The target is a probable chorismate pyruvate-lyase from Gammaproteobacteria.

Target sequence: MKLSIEPRWLRQRQLLHNRVPSDVWRWLIDPASLTQRLRRACGGSFRVRVVEHGYLGPEQCELDLLSLRPGNRALIREVQLLCDDEPWVFARSVIPVATLSGPQRRLAHLGNRPLGAVLFSDRSMQRSEVEIAQIVPGHRLFAHATHGLEQQPEDIWGRRSLFRVGGKPLLVSEIFLPAIHAIAAPSGRCGR

Starting antibody Fv, numbered sequentially along each chain: VH: QVQLQESGPGLVKPSETLSLTCSISGVSVSDYRWSWIRQSPGKGLEWIGYISVSGRTNYNPSLKSRLTISVDTSKNQFSLKITSVTAADTAVYYCASIGGTDYYGIDYWGQGTPVTVSS VL: EIVLTQSPATLSVSPGGRASLSCRASQSVEYVLSWYQQKPGQAPRLVIYGADYRATDISPRFSGSRSGTDFNLTISRMQSGDFAVYFCQQDLGSPWTFGQGTKLEIK

Backbone model:
């Protein structure tokens, strides 16, 4: 039996809406800055905890999306977005070395700053259509995203987008952890 | 104030296991990534490996088969083991943090502890 | 593995003078290069990261630069505490590697 260690990333139109939990769906499709949305939803202390930061080899599905070859290294940064020390989101960025030039060199030195805050403040920023995946035990990303959780979920859901800043690509993946289910999702009604 | 202190035997016999511990104060071991670096007159500074906040390790390929780096959160420590040591493992061993809140690099260093591999 | 070659091996500078230390990488490391200062009996201390960013509490007398695979550390208005051994280090490739060091000494 061949078991994939990578999630299957699908465009929104390739998904049956009713197969995605409704409380996660609203987060997955929200076009706004996730960092800004999470800060407003957090009634307490919002912070970023860096879990991994270094020049490493991307996963195959990431190489493909970024047009990189096996053996190419990229700046990989993995963080937890926390509210009152509870992990709400696991975020992974993959930044090709070629993207880290000129003004974008600062992306290598974010410290504890959220990447989303930096990206959405950049006037040159462009974002691709979101891809969505179910992430299950056996996927490498599941193990990374759920590390340290008191109870292990049966599955989690994530999204990824290709961003361009200064015309150069980077990949951001955002994995919604179980605590997000307790947070009121945005309504589909925009009437105010 | 962040402080790191290495501890362990200063003398290890060939073929045995070198075992060192780094005690951390001023921050939690869960807040940083942690590395071991060694320095010898013959090889200068040599990176051994690091352990991430999530417990994943990244080892120098030349040492990988003999290395273990691990964390003990209850004691606020991390450790190094190198098996099957030889005279080439004689060095001053440093523990260090990787990165900080404002920048990236090998930032806080311990005092260093000399280890000699000799019969 | 990426080899970092430092030159000169020893550099003599009068107090108040200016030092320029060189580090050459055997292949591109982009800007993924740091500089460390080490005094006798002490651990190394981070001075420069990302080729040209100063670490916390490092005097602006220290500056870093890059031209392709060639990197320089410049120290202006040398003070007594600046005489030490300096190492460059890259962490783009695995393993992470250090240069062999440049000893910066009085006169």
């Amino acid at each position: 039996m061949k078991l994939s260690i990578e999630p299957r990333w699908l465009r929104q139109r390739q998904l049956l809406h009713n197969r995605v939990p409704s409380d996660v769906w609203r987060w997955l499709i929200d076009p706004a800055s996730l960092t800004q949305r999470l800060r407003r939803a957090c009634g307490g202390s919002f912070r970023v905890r860096v879990v991994e930061h270094g020049y490493l080899g991307p996963e195959q599905c990431e190489l493909d999306l970024l047009s990189l070859r096996p053996g190419n290294r990229a700046l990989i940064r993995e963080v937890q977005l926390l509210c009152d020390d509870e992990p709400w989101v696991f975020a992974r960025s993959v930044i090709p070395v070629a993207t880290l030039s000129g003004p974008q060199r600062r992306l290598a030195h974010l410290g504890n700053r959220p990447l989303g805050a930096v990206l959405f403040s950049d006037r040159s920023m462009q974002r691709s259509e979101v891809e969505i995946a179910q992430i299950v035990p056996g996927h490498r990303l599941f193990a990374h995203a759920t590390h340290g959780l008191e109870q292990q979920p049966e599955d989690i859901w994530g999204r990824r987008s290709l961003f361009r800043v200064g015309g150069k690509p980077l990949l951001v993946s955002e994995i919604f952890l179980p605590a997000i289910h307790a947070i009121a999702a945005p309504s589909g009604r925009c009437g105010r | 104030q962040v402080q790191l202190q290495e501890s362990g035997p200063g003398l290890v016999k060939p073929s045995e296991t070198l075992s060192l511990t780094c005690s951390i104060s001023g921050v939690s071991v869960s807040d940083y990534r942690w590395s071991w670096i060694r320095q010898s007159p013959g090889k200068g500074l040599e990176w051994i490996g690091y352990i991430s906040v999530s417990g994943r390790t990244n080892y120098n390929p030349s040492l990988k088969s003999r290395l273990t780096i691990s964390v003990d959160t209850s004691k606020n420590q991390f450790s190094l083991k190198i098996t099957s040591v030889t005279a080439a493992d004689t060095a001053v061993y440093y523990c260090a943090s990787i990165g900080g809140t404002d920048y990236y690099g090998i930032d806080y260093w311990g005092q260093g502890t000399p280890v000699t591999v000799s019969s | 593995e990426i080899v970092l070659t430092q030159s000169p091996a020893t550099l003599s500078v009068s107090p108040g003078g200016r030092a320029s230390l060189s580090c050459r990488a055997s292949q591109s490391v982009e800007y993924v290069l740091s500089w460390y200062q080490q005094k006798p009996g002490q651990a190394p201390r981070l001075v420069i990261y990302g080729a040209d960013y100063r670490a916390t509490d490092i005097s602006p007398r220290f500056s870093g630069s890059r031209s392709g695979t060639d990197f320089n550390l410049t120290i202006s208005r040398m003070q007594s505490g600046d005489f030490a051994v300096y190492f460059c280090q890259q962490d783009l490739g695995s393993p992470w590697t250090f240069g062999q060091g440049t000893k910066l000494e009085i006169k």

All structures and outcomes here are computed predictions of the interface, not measurements.

## Variant 1

In predicted binding, is VH G100F and D102P with VL E30Y an improvement or a regression over the starting design?

Result: An improvement, and it becomes the working design. VL Y30 lies against target V97 as E30 did, and an aromatic ring plausibly suits that nonpolar partner better than a carboxylate. In CDR-H3, P102 drops a faint contact with target H109 and F100 has no steady partner. No mutation can be credited alone.

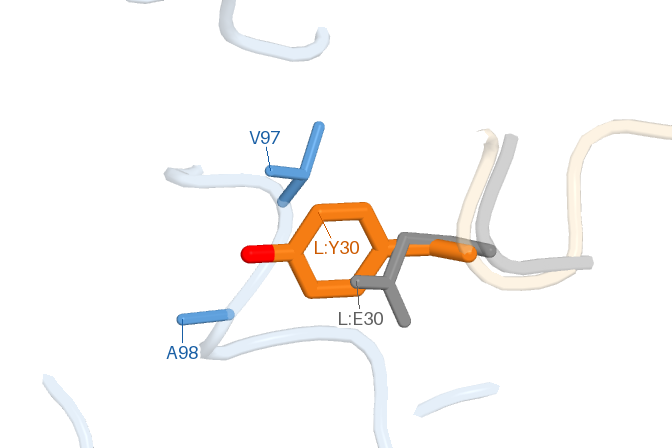
VL E30Y near target V97 and A98, with the old side chain gray, the new one orange and target residues blue. Only one of the repeated predictions is pictured each time, with dashes for its possible hydrogen bonds; some don't hold up in repeat predictions, and the text doesn't count them.

## Variant 2

Is VH R56T predicted to bind less well than the working design?

Result: Yes, far weaker binding is expected, with no reliable pose. In CDR-H2, R56 forms a salt bridge with target E78 and both hydrogen-bonds to and rests against target H144. Threonine probably lacks the reach and charge to replace it.

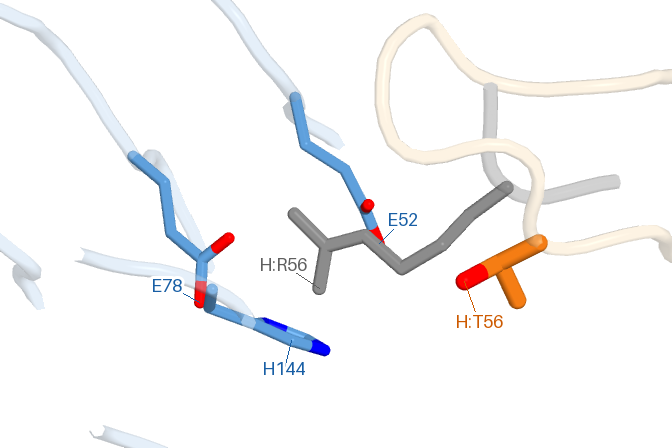
VH R56T near target E52, E78 and H144.

## Variant 3

Is VH S30G with VL L92D predicted to help binding, hinder it, or neither?

Result: A large hindrance, leaving the pose uncertain. VH S30 bonds to target R49 through its backbone, which glycine could loosen. VL L92, in CDR-L3, lies against target Y55 and makes a backbone hydrogen bond to target R73. Aspartate may suit the Y55 ring poorly, but either mutation could be responsible.

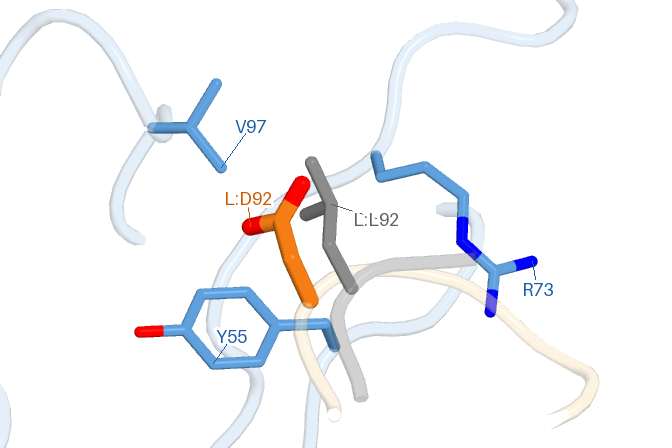
VL L92D, laid onto the earlier pose, near target Y55, R73 and V97.

## Variant 4

Does VH S30T with VL Y49F model as an improvement or a regression?

Result: A large regression, with no dependable placement. Threonine adds a branch beside the backbone bond to target R49, and phenylalanine removes the hydroxyl from a framework ring touching target H109. These contacts do not explain so large a loss.

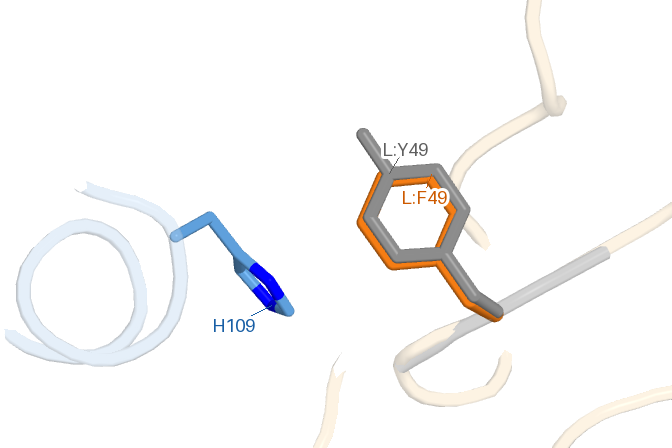
VL Y49F, laid onto the earlier pose, near target H109.

## Variant 5

Is weaker binding predicted for VH S54L with VL V32A?

Result: No, comparable binding is predicted, and the working design stays. VH L54 keeps serine's backbone bond to target H147 and adds nonpolar contact with target V51. The smaller VL A32 still reaches target Y55, though VH Y104 no longer does. Gains and losses may cancel.

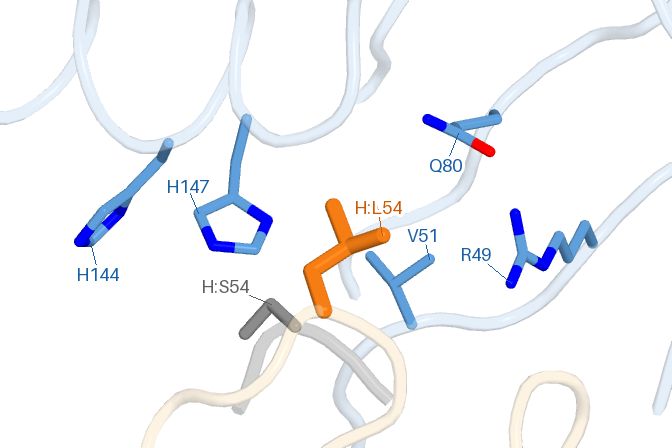
VH S54L near target V51, H144 and H147.

## Variant 6

What is the computed verdict on VH S54R with VL L92I?

Result: A large hindrance, and no pose is convincing. Arginine puts a long, charged chain where serine meets target H147, while isoleucine moves the branch of the side chain facing target Y55. Either could disturb the fit.

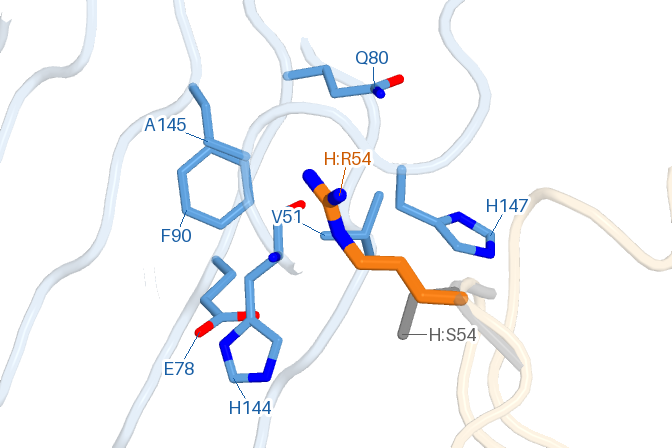
VH S54R, laid onto the earlier pose, near target V51, E78, H144 and H147.

## Variant 7

Is VH V53S a predicted improvement or a regression?

Result: A large regression, without a reliable pose. In CDR-H2, V53 nestles against target V51 while their backbones hydrogen-bond. Serine could still make that bond, so the nonpolar side chain is probably what holds this spot in place.

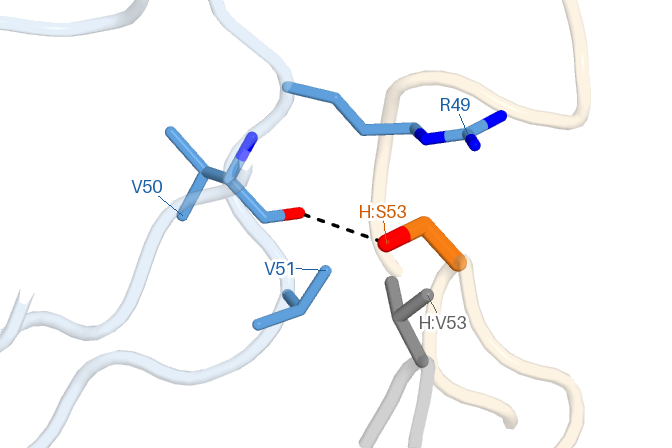
VH V53S near target R49, V50 and V51.

## Variant 8

Are VL Y31G, D52E and L92P together expected to weaken binding?

Result: Yes, far weaker binding is expected, and the pose is unresolved. Glycine removes the ring lying against target R105, glutamate lengthens that arginine's salt-bridge partner, and proline constrains the backbone near target R73 and Y55. Their effects cannot be separated.

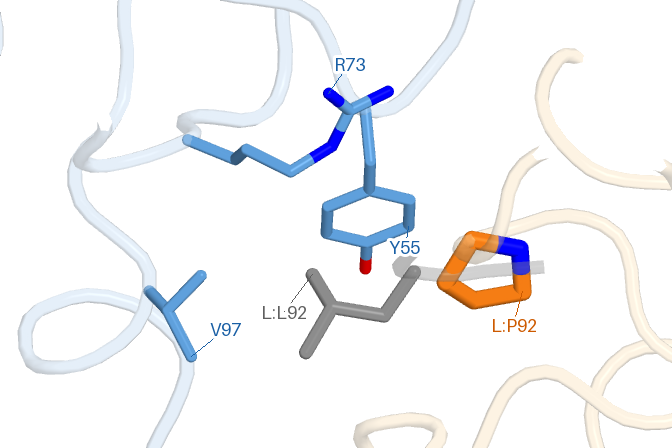
VL L92P near target Y55, R73 and V97.

## Variant 9

Are VL V32H, G50D and Y53Q together predicted to help, hinder, or neither?

Result: A large hindrance, with no trustworthy placement. VL V32 touches target Y55, G50 bonds through its backbone to target R105, and Y53 leans on target H109. Larger polar groups at 32 and 50 may crowd this surface, while Q53 gives up an aromatic contact.

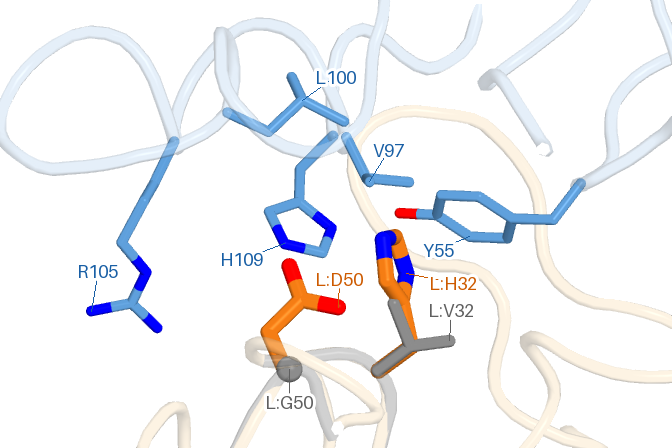
VL V32H and G50D, laid onto the earlier pose, near target Y55, R105 and H109.

## Variant 10

In modelled binding, is VH R33G, R56Y and Y104F an improvement or a regression?

Result: A large regression, with the pose in doubt. Glycine removes the side chain bonded to the target H53 backbone, Y56 cannot form the salt bridge to target E78, and F104 loses a hydroxyl near target H53 to Y55. Given variant 2, losing R56 may be enough.

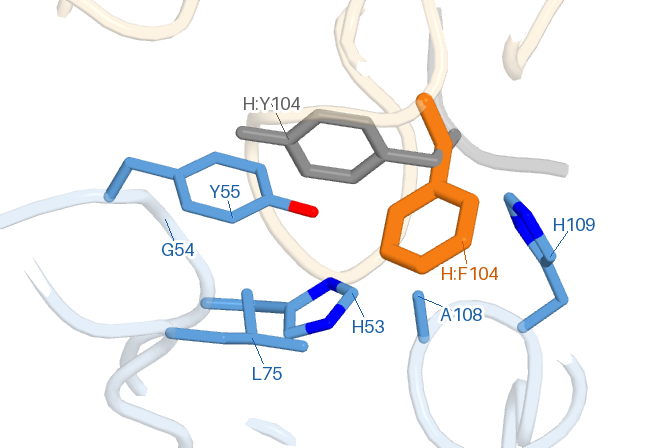
VH Y104F, laid onto the earlier pose, near target H53, G54 and Y55.

## Variant 11

Is VH N58S with Y104R predicted to bind less well?

Result: No, comparable binding is expected, so the working design stays. S58 loses a faint contact with target L56, and R104 gives up tyrosine's contact with target H53 to Y55. Meanwhile VH F100 settles against target V51 to H53, perhaps compensating.

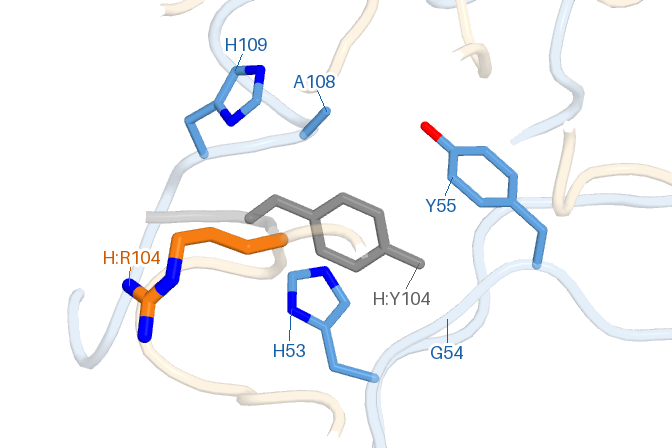
VH Y104R near target H53, G54 and Y55.

## Variant 12

What is the predicted verdict on VH S30D with I106T?

Result: A help, and both mutations enter the working design. D30 keeps the backbone bond to target R49, and a negative charge may suit that neighbor. However, VH D31 loses its salt bridge to R49, and position 106 has no steady target contact before or after, so the gain is unexplained.

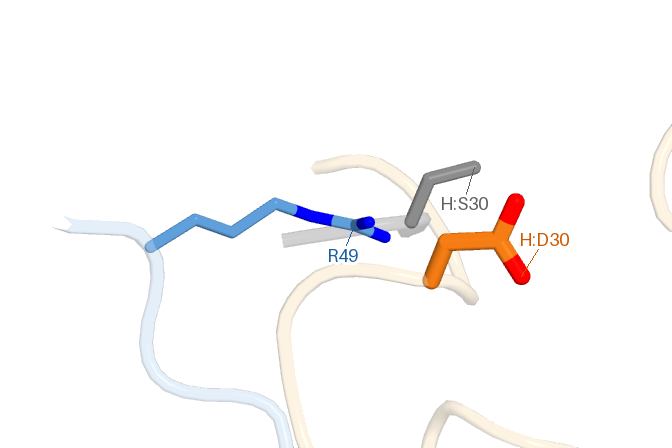
VH S30D near target R49.

## Variant 13

Is VH D30S, V53T and F100G a computed improvement or a regression?

Result: A large regression, with no reliable pose. Two earlier mutations are undone, including the F100 ring now touching target H53. Threonine keeps valine's shape but brings a hydroxyl to target V51. That fits the nonpolar preference suggested by variant 7, without isolating it.

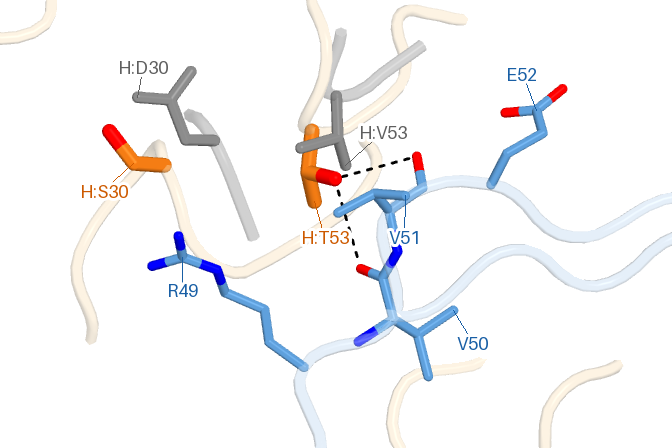
VH V53T and D30S near target R49, V50, V51 and E52.

## Variant 14

Would VH R33Q be expected to weaken binding?

Result: No, better binding is expected, and this becomes the working design. In CDR-H1, R33 has a salt bridge to target E52 and a hydrogen bond to the target H53 backbone, whereas Q33 only grazes them. But VH R56 now pairs with E52, VH S54 gains a backbone bond with target V51, and VH D31 regains target R49. Glutamine seems to let its neighbors fit better.

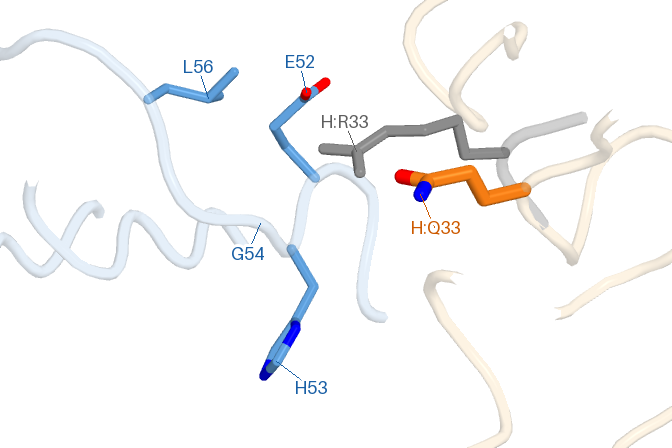
VH R33Q near target E52 and H53.

## Variant 15

Is VH S54R with VL G93Q predicted to help, hinder, or neither?

Result: A hindrance. VH R54 forms salt bridges with target E52 and E78, but loses serine's backbone bonds to target V51 and H147. VH R56 also loses its E78 bridge and its packing against target H144, suggesting that the arginines compete. VL Q93 drops a faint contact with target R73 and may share the blame.

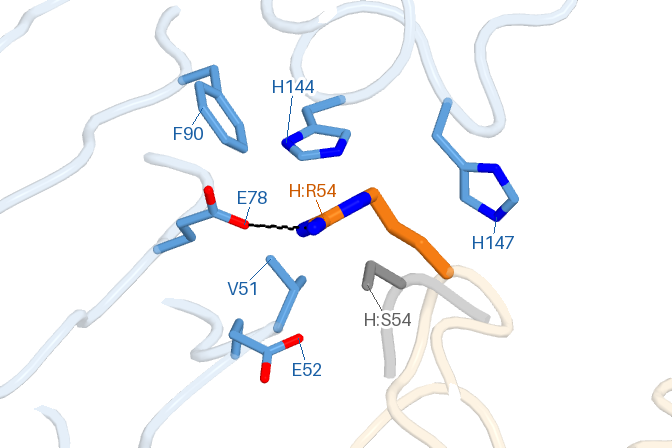
VH S54R near target E52, E78, H144 and H147.

## Variant 16

In predicted binding, is VH N58F with Y103R an improvement or a regression?

Result: Neither; it performs on par and is not kept. F58 lies against target E52 and L56, where asparagine only brushes L56, while R103 loses a slight contact with target H109. The added packing brings no clear net benefit.

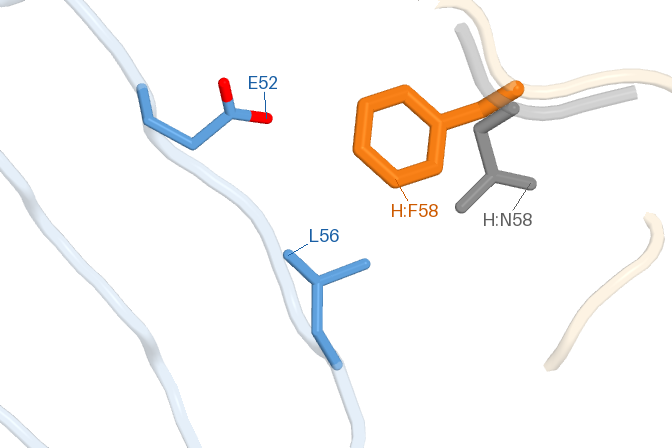
VH N58F near target E52 and L56.

## Variant 17

Is weaker binding expected from VH R56S and Y103F with VL Y31F?

Result: Yes, weaker binding is predicted. VH S56 loses the salt bridges to target E52 and E78 and hardly reaches target H144. VH F103 gains contact with target V50 and G111, and VL F31 stays against target R105. As in variant 2, the missing arginine is the likeliest cause.

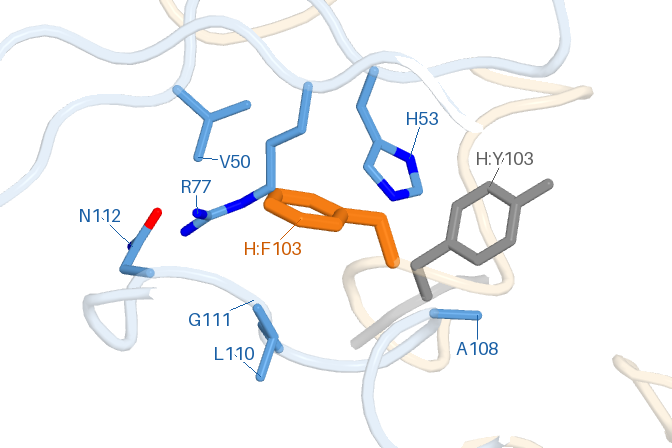
VH Y103F near target V50 and G111.

## What the predictions favor

The best design is variant 14, carrying VH S30D, R33Q, G100F, D102P and I106T with VL E30Y. It is predicted to bind far better than the start, with a confidently modelled interface.

Final sequence: VH: QVQLQESGPGLVKPSETLSLTCSISGVSVDDYQWSWIRQSPGKGLEWIGYISVSGRTNYNPSLKSRLTISVDTSKNQFSLKITSVTAADTAVYYCASIGFTPYYGTDYWGQGTPVTVSS VL: EIVLTQSPATLSVSPGGRASLSCRASQSVYYVLSWYQQKPGQAPRLVIYGADYRATDISPRFSGSRSGTDFNLTISRMQSGDFAVYFCQQDLGSPWTFGQGTKLEIK

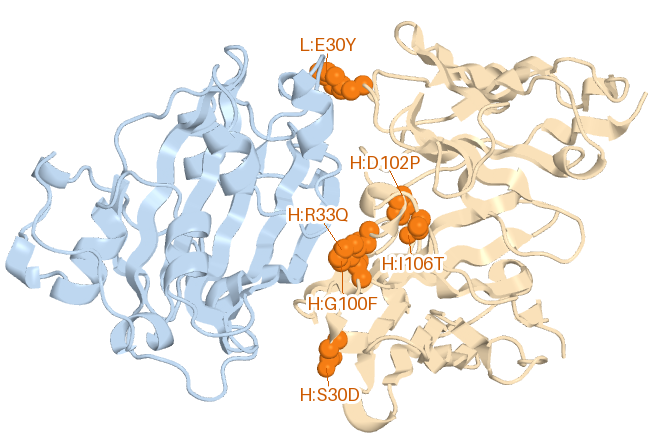
The final complex, with the target pale blue, the binder pale orange and side chains that differ from the start as orange spheres.

On VH, the predictions favor a CDR-H2 that grips the target strand around V51 and E52. That means arginine at 56 for target E52, E78 and H144, nonpolar valine at 53 against target V51, and a residue at 54 that preserves the backbone bonds, as serine does. Glutamine is preferred to arginine at 33. In the best design, VH D30 and D31 meet target R49 and F100 covers target V50, while 58, 103 and 104 appear more tolerant.

On VL, the favored design sets aromatic rings against target V97 and A98 (Y30), R105 (Y31) and H109 (Y49 and Y53). D52 and the G50 backbone also hold R105, and nonpolar V32 and L92 meet target Y55. Evidence for these positions comes only from combined mutations.

The predictions argue against replacing VH R56, making VH 53 polar or adding a competing arginine at VH 54. Changing VL L92 also looks risky, since every variant that does so loses its pose.